Side-chain substitutions in a minibinder against the thioesterase THEM4

The site on acyl-coenzyme A thioesterase THEM4 from Eubacteriales poses a problem of mixed chemistry. Its strands and loops place isoleucines close to glutamates and lysines, so a binder has to cover nonpolar surface while accommodating charges of both signs. The binder here is a helical protein of 85 residues. All structures and binding effects described are computed, not measured.

Target sequence, possibly one domain of the protein: MKTTNLDNCFGCGKDNPIGLHLKNSYIGEKSHIQFEVKTQYCGHPGLMHGGVTGILFDEVMFYAIARLGIETVTLTMNIEYISPALEGHILICEAEIENHDGRKIDVVAEINDAETGKLIGKAKGKFLEVDLDKVLKK

Starting binder: DEFAEVLRTSKTPAEIRRRLLALARANPVPEAAESLIAQYRDLERRRRASGGSDGAVLRQYLAVFIVMARLQEEGNEEYKARFQQ

The predicted pose of the binder on its target:
């Protein structure tokens, strides 16, 4: 059971006072995160900061991989920003594993605006299975 | 099916979410879950068929998705088990 203590995670950690407190759910083979764009997440007035989009993608992809029971690190993440994410709107982030070849896992994700039906962005992530104890080795 | 009727007769995503949640809570979990899964799968097929370009289908898909996620989040292990199939 002992893989990662996420209590202080900036994305989902319940104990991180400045975190996003994201909650994941699974439907079929997809991981999902519902996110409301609050004012404090905006960069340009009324628009979510693009960095928050990156965190949402990273978190939803992480949970897509978490079902495999393995530890990974992000190798690359390629994000296509399609439409602006609007203050006050609910976003739905979803991800699923596209390919799992040896230690390499490809994950695809998208974020949609649940109010307008517009695509906010797409992402593709490449992850590598690692032993976190070795990565953290002093 | 009452769940399908909600999708046909609702004007906004918020209305869909409100009505589906009420309907799910008024029915036994097995029946509600089966109906929500059926709607989710149908909408996912239609969304893929349109290449994601049908905004009305996408809005319905996302509304159903939010309802399913919320039902799982409320801690009902039967919804979790059924939706993860």

Each trial alters the template, meaning the best binder so far, and is compared with it.

Trial 1 introduces R47A, and the predicted interaction weakens greatly. In the template, Arg47 on binder helix 3 forms salt bridges with target Glu94 and Glu110. The alanine variant cannot be placed reliably on the target, which suggests that a long cationic side chain reaching these acids helps anchor the binder.

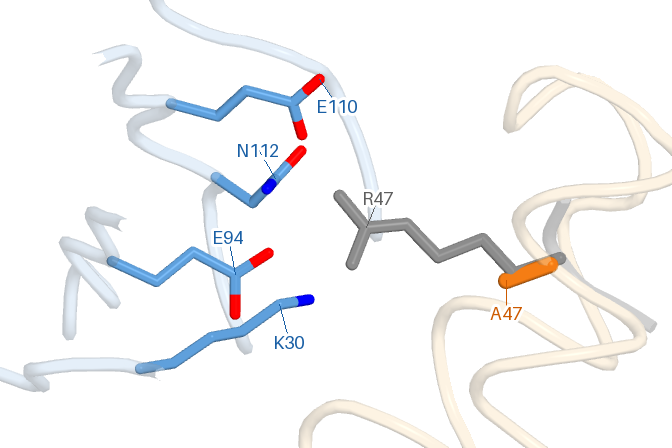
R47A beside target Lys30, Glu94 and Glu110, with the old side chain gray, the new one orange and target residues blue. Throughout, dashed lines are the polar contacts of just the one model drawn; the text goes by what most predictions agree on, which may be fewer bonds.

Trial 2 combines R47K, L58F and E73H, and predicted affinity is lower than the template's. Lysine keeps the charge at position 47 but lacks arginine's forked hydrogen-bonding group. On helix 4, phenylalanine enlarges a side chain lying against target Asn112 and Gly117, and histidine replaces a glutamate grazing target Lys23. No dependable binding mode emerges, and the three effects cannot be separated.

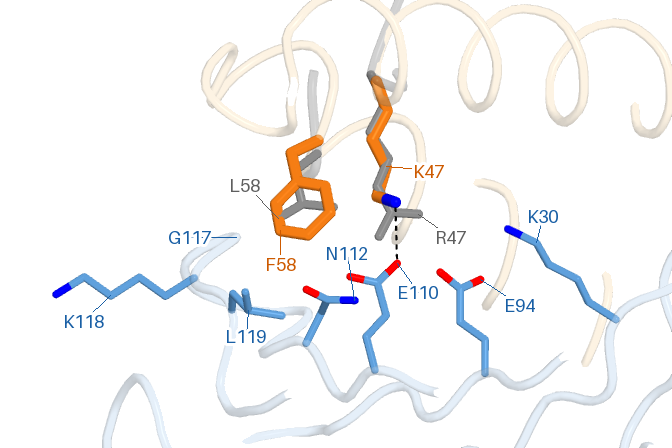
L58F and R47K with target Glu94, Glu110, Asn112 and Gly117.

Carrying L58S in trial 3, the binder is predicted to be stronger than the template. Leucine rests against target Asn112 and Gly117, whereas serine touches only Gly117. Binder Arg47 gains a hydrogen bond to Asn112 and escapes the like charge of target Lys30, although its bridge to Glu94 goes. The smaller residue may give that arginine room to settle. L58S is carried forward.

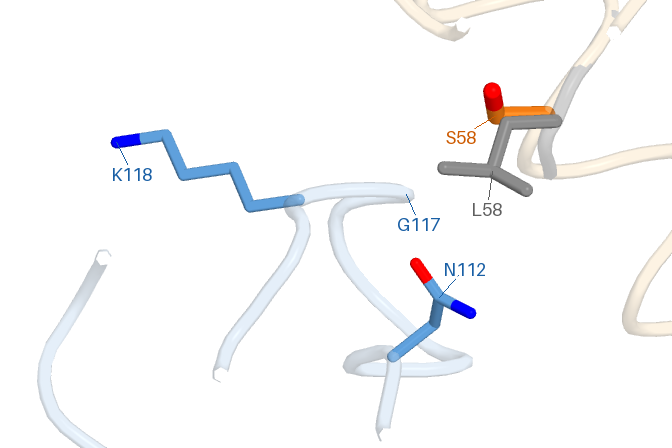
L58S with target Asn112, Gly117 and Lys118.

Following L62A in trial 4, the binder is expected to bind more strongly. This helix 4 position loses contact with target Asn112 but keeps Ile92 and Ala114. Binder Tyr61 now lies against target Ile92 and Glu94, and binder Phe65 exchanges target Ile27 for Ile33, so reduced bulk may seat the helix better on the strands. L62A joins the template.

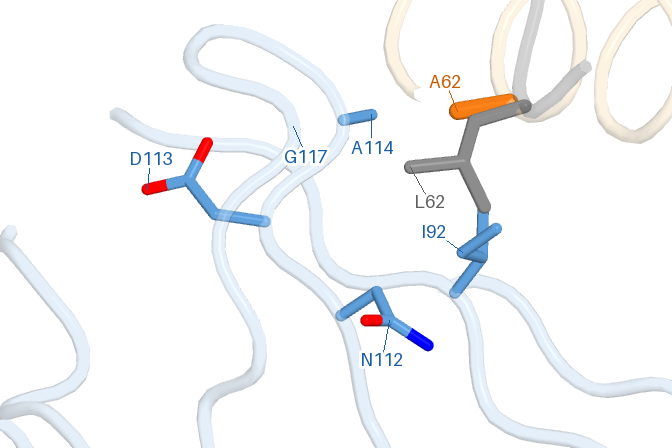
L62A with target Ile92, Asn112 and Ala114.

Once S58D, I66L and R70F enter helix 4 in trial 5, the modelled interaction weakens sharply. Binder Asp58 and Leu66 keep their predecessors' partners, while Phe70 replaces a hydrogen bond to target Gln34 with simple contact. Binder Arg59 also loses its hydrogen bond to the backbone of target Thr116. The lost bonds or the added negative charge could contribute, but no substitution is isolated.

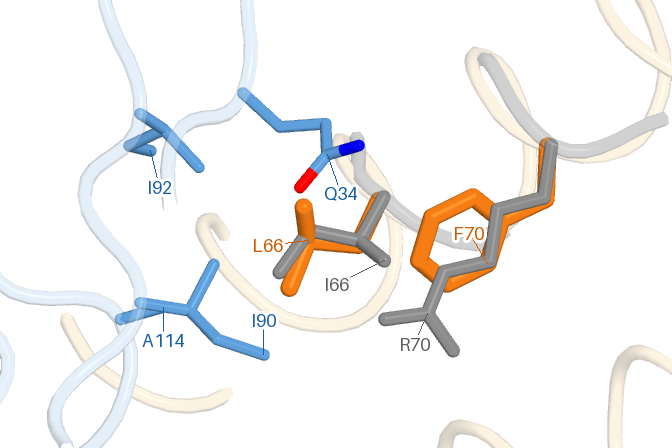
I66L and R70F with target Gln34, Ile90 and Ile92.

For Y40M in trial 6, computed affinity is lower than the template's. Tyr40 on binder helix 3 lies against target Ile27 and hydrogen-bonds to His32. Methionine makes no such bond and only brushes Ile27, suggesting that the rigid ring covers this patch better than a flexible chain.

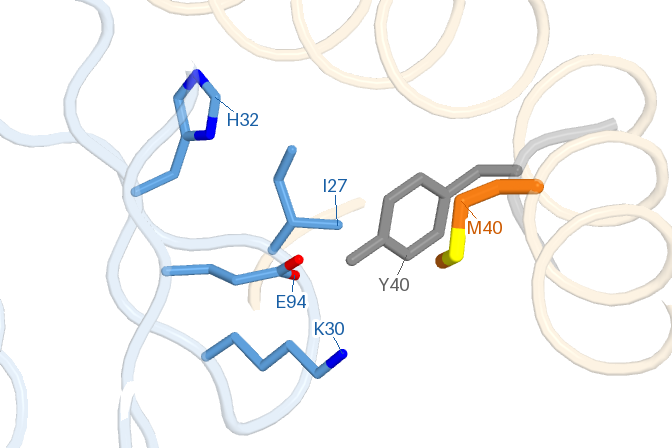
Y40M with target Ile27 and His32.

With F65Y in trial 7, the design is predicted to be a weaker binder. The helix 4 ring still meets target His32, Ile92 and Glu94, and trades Ile33 for Ile27. Binder Tyr61 gains a hydrogen bond to target Lys30, but binder Tyr40 loses its bond to His32 and binder Gln72 leaves target Ser25. The added hydroxyl may disturb the neighboring fit.

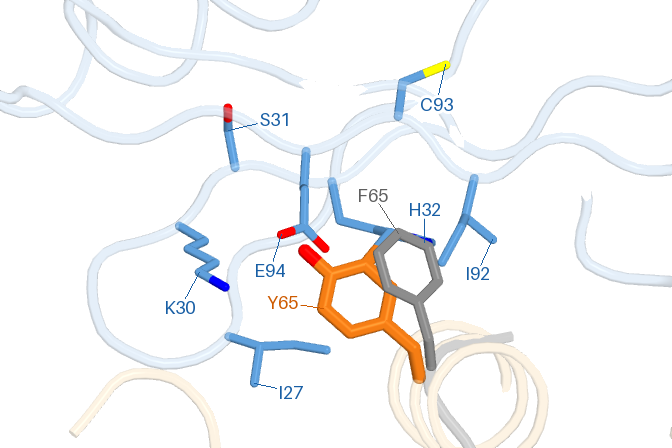
F65Y with target Ile27, His32, Ile92 and Glu94.

After E73K in trial 8, the binder is expected to bind more weakly. The glutamate only skirts target Lys23 and Gln34, and the lysine only skirts Lys23. Repulsion between the lysines is plausible, though such marginal contacts explain little. The links from binder Tyr40 to target His32 and from binder Gln72 to target Ser25 again disappear.

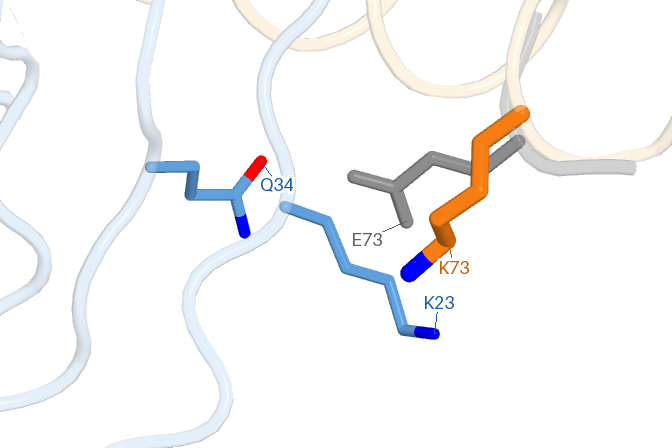
E73K with target Lys23 and Gln34.

Trial 9 introduces G55E, V57I and F65Q on helix 4, and the predicted interaction strengthens. Where glycine has no lasting contact, binder Glu55 touches target Gly117 and forms a salt bridge with Lys118. Position 57 stays off the interface. Binder Gln65 gives up target Ile33 and Ile92, lies against Ile27 and His32, and hydrogen-bonds to Glu94. Further salt bridges join binder Arg41 and Arg48 to target Glu29 and Glu96, respectively. Better polar pairing may outweigh the lost contacts, including the Tyr40 hydrogen bond, but no single substitution can be credited. All three are retained.

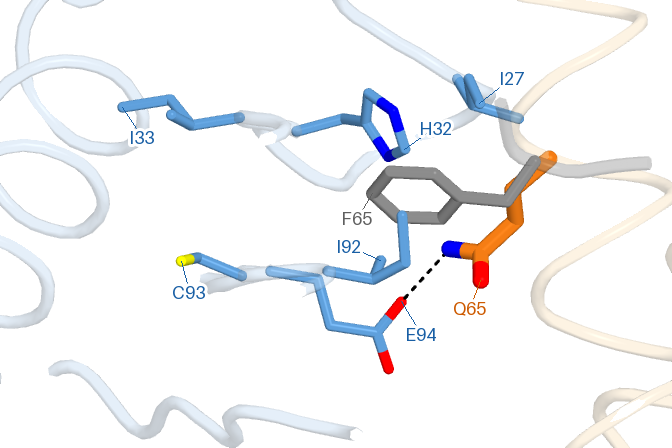
F65Q with target Ile27, His32, Ile92 and Glu94.

For E44N, R48D and R59A in trial 10, predicted affinity is lower. The two helix 3 substitutions remove salt bridges to target Lys30 and Glu96. On helix 4, Ala59 loses the hydrogen bond to the backbone of target Thr116 and scarcely reaches that loop. Together, these losses probably outweigh any relief of like-charge crowding at positions 44 and 48.

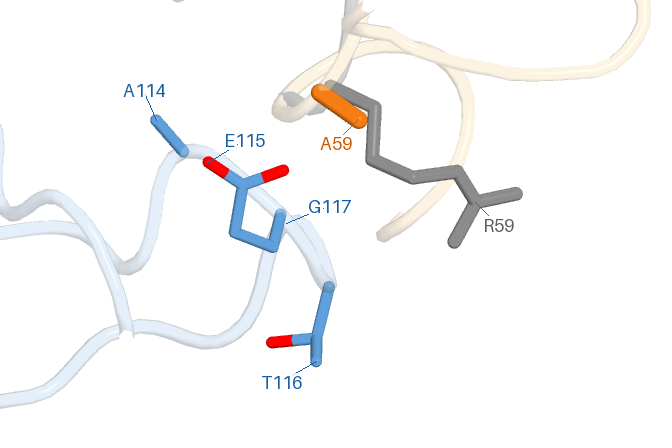
R59A with target Ala114, Glu115, Thr116 and Gly117.

Carrying Q84E in trial 11, the binder is predicted to be about as strong as the template, which stays unchanged. Either residue on helix 5 rests against target Tyr26 and makes a backbone hydrogen bond with target Arg67. Neither contact appears to need the side-chain amide.

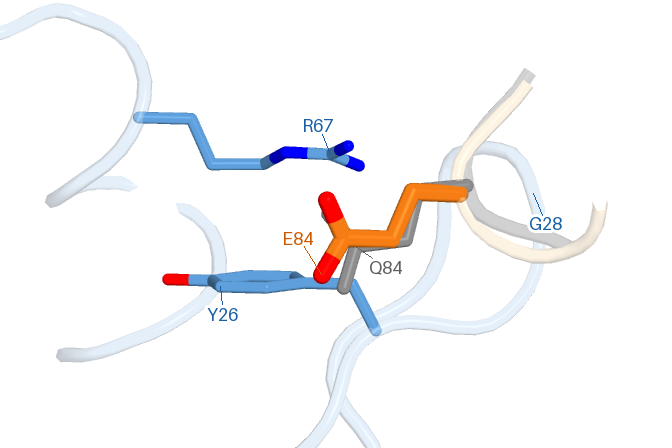
Q84E with target Tyr26, Gly28 and Arg67.

Following R17T, R48Y and F83R in trial 12, the binder is expected to bind far more weakly. In the template, Arg17 on helix 2 grazes target Glu115, Arg48 pairs with target Glu96, and Phe83 on helix 5 shares a backbone hydrogen bond with target Gly28. Tyrosine cannot supply the salt bridge, but the variant's placement is too uncertain to identify a cause.

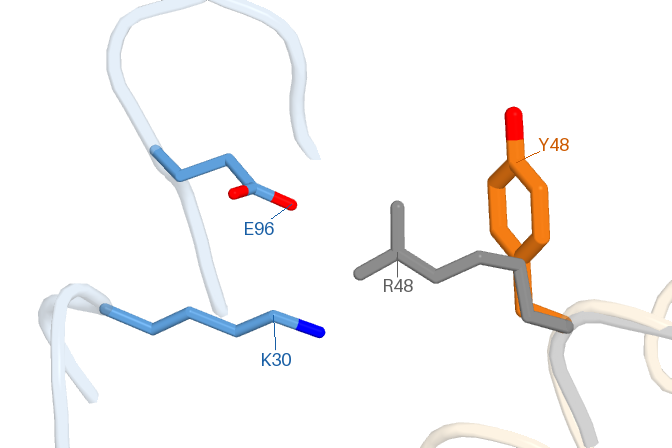
R48Y, superimposed on the template's pose, with target Lys30 and Glu96.

Once R17Q is introduced in trial 13, the modelled interaction persists essentially unaltered. Glutamine loses arginine's faint contact with target Glu115, suggesting that this position contributes little in the current template. The substitution is not adopted.

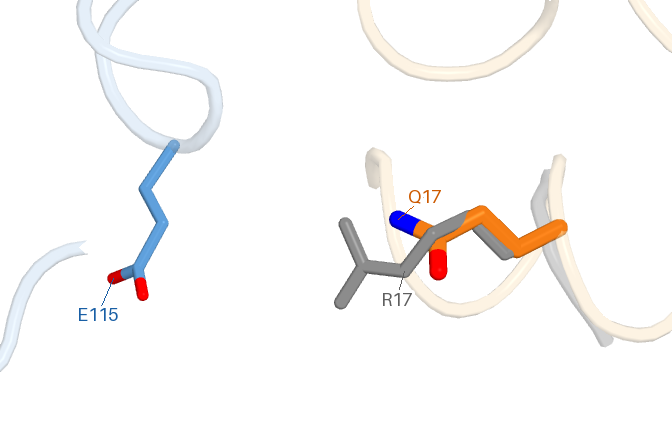
R17Q with target Glu115.

Trial 14 combines E44F, R59M and I66V, and computed affinity is much lower. Binder Phe44 touches target Lys30 but cannot pair with its charge, and Met59 loses the bond to the backbone of target Thr116. Binder Val66 keeps target Gln34 and Ile92, while binder Tyr61 loses its hydrogen bond to Lys30. As in trial 10, lost polar contacts are a likely collective cause.

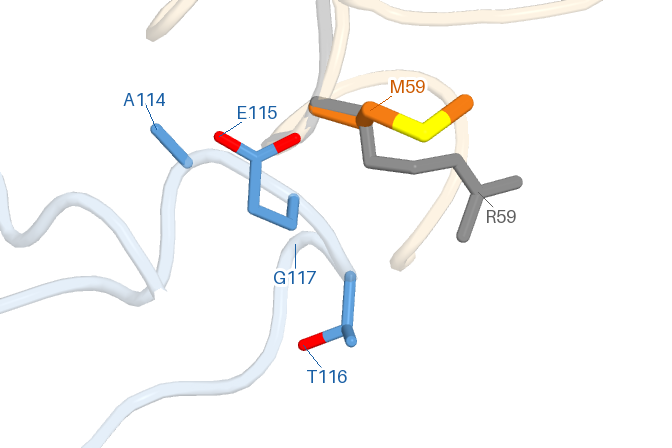
R59M with target Ala114, Glu115, Thr116 and Gly117.

With M68K, E73S and F83A in trial 15, the design is predicted to be a far weaker binder. Lys68 on helix 4 brings a charge near target Ile27, where methionine offers nonpolar contact. Binder Ser73 loses the salt bridge that glutamate now makes with target Lys23, and binder Ala83 loses the backbone bond to target Gly28. Any of these could contribute.

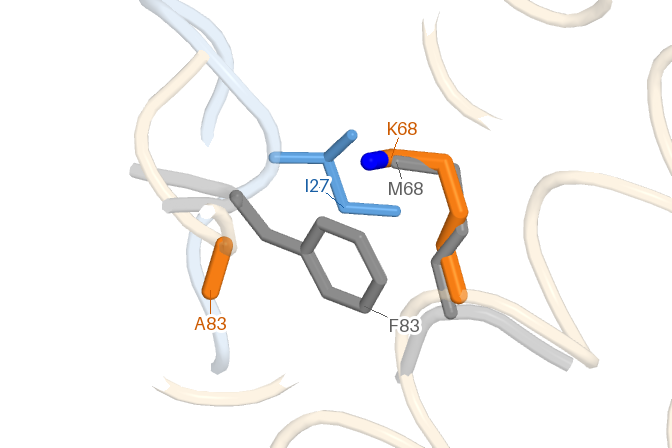
F83A and M68K with target Ile27.

After E73Q in trial 16, the binder is expected to bind about as strongly as before. A hydrogen bond to target Ser25 replaces the salt bridge to Lys23 and may compensate for it. Binder Arg48 also loses its bridge to target Glu96 without evident cost. The template keeps Glu73.

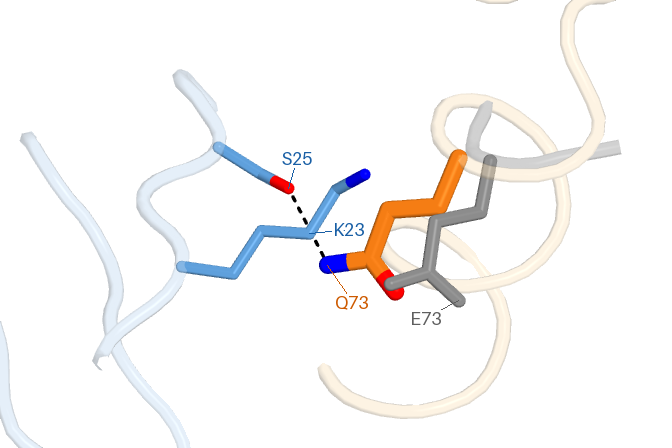
E73Q with target Lys23 and Ser25.

The best design overall comes from trial 9. It carries G55E, V57I, L58S, L62A and F65Q, has a confidently modelled interface, and is predicted to bind far better than the starting binder.

Final binder: DEFAEVLRTSKTPAEIRRRLLALARANPVPEAAESLIAQYRDLERRRRASGGSDEAISRQYAAVQIVMARLQEEGNEEYKARFQQ

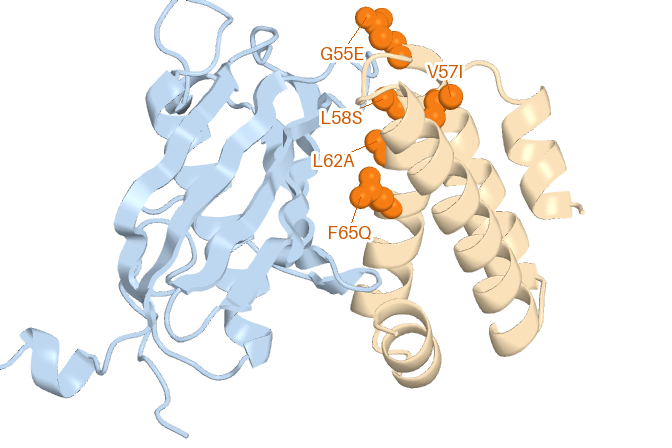
The final complex, with the target pale blue, the binder pale orange and side chains that differ from the start as orange spheres.

The predictions favor an interface carried by binder helices 3 and 4. Single substitutions give the clearest guidance: arginine at 47 facing target Glu94 and Glu110, tyrosine at 40 against target Ile27, and the small residues serine at 58 and alanine at 62 beside target Gly117 and Ala114. Combined substitutions more tentatively favor glutamates at 44 and 55 for target Lys30 and Lys118, arginine at 59 for the backbone of target Thr116, and glutamine at 65 for target Glu94, along with keeping binder Met68 and Phe83. Binder positions 17 and 73 tolerate glutamine, and 84 tolerates glutamate. The predictions disfavor truncating binder Arg47, placing methionine at 40, tyrosine at 65 or lysine at 73, and removing several polar contacts at once.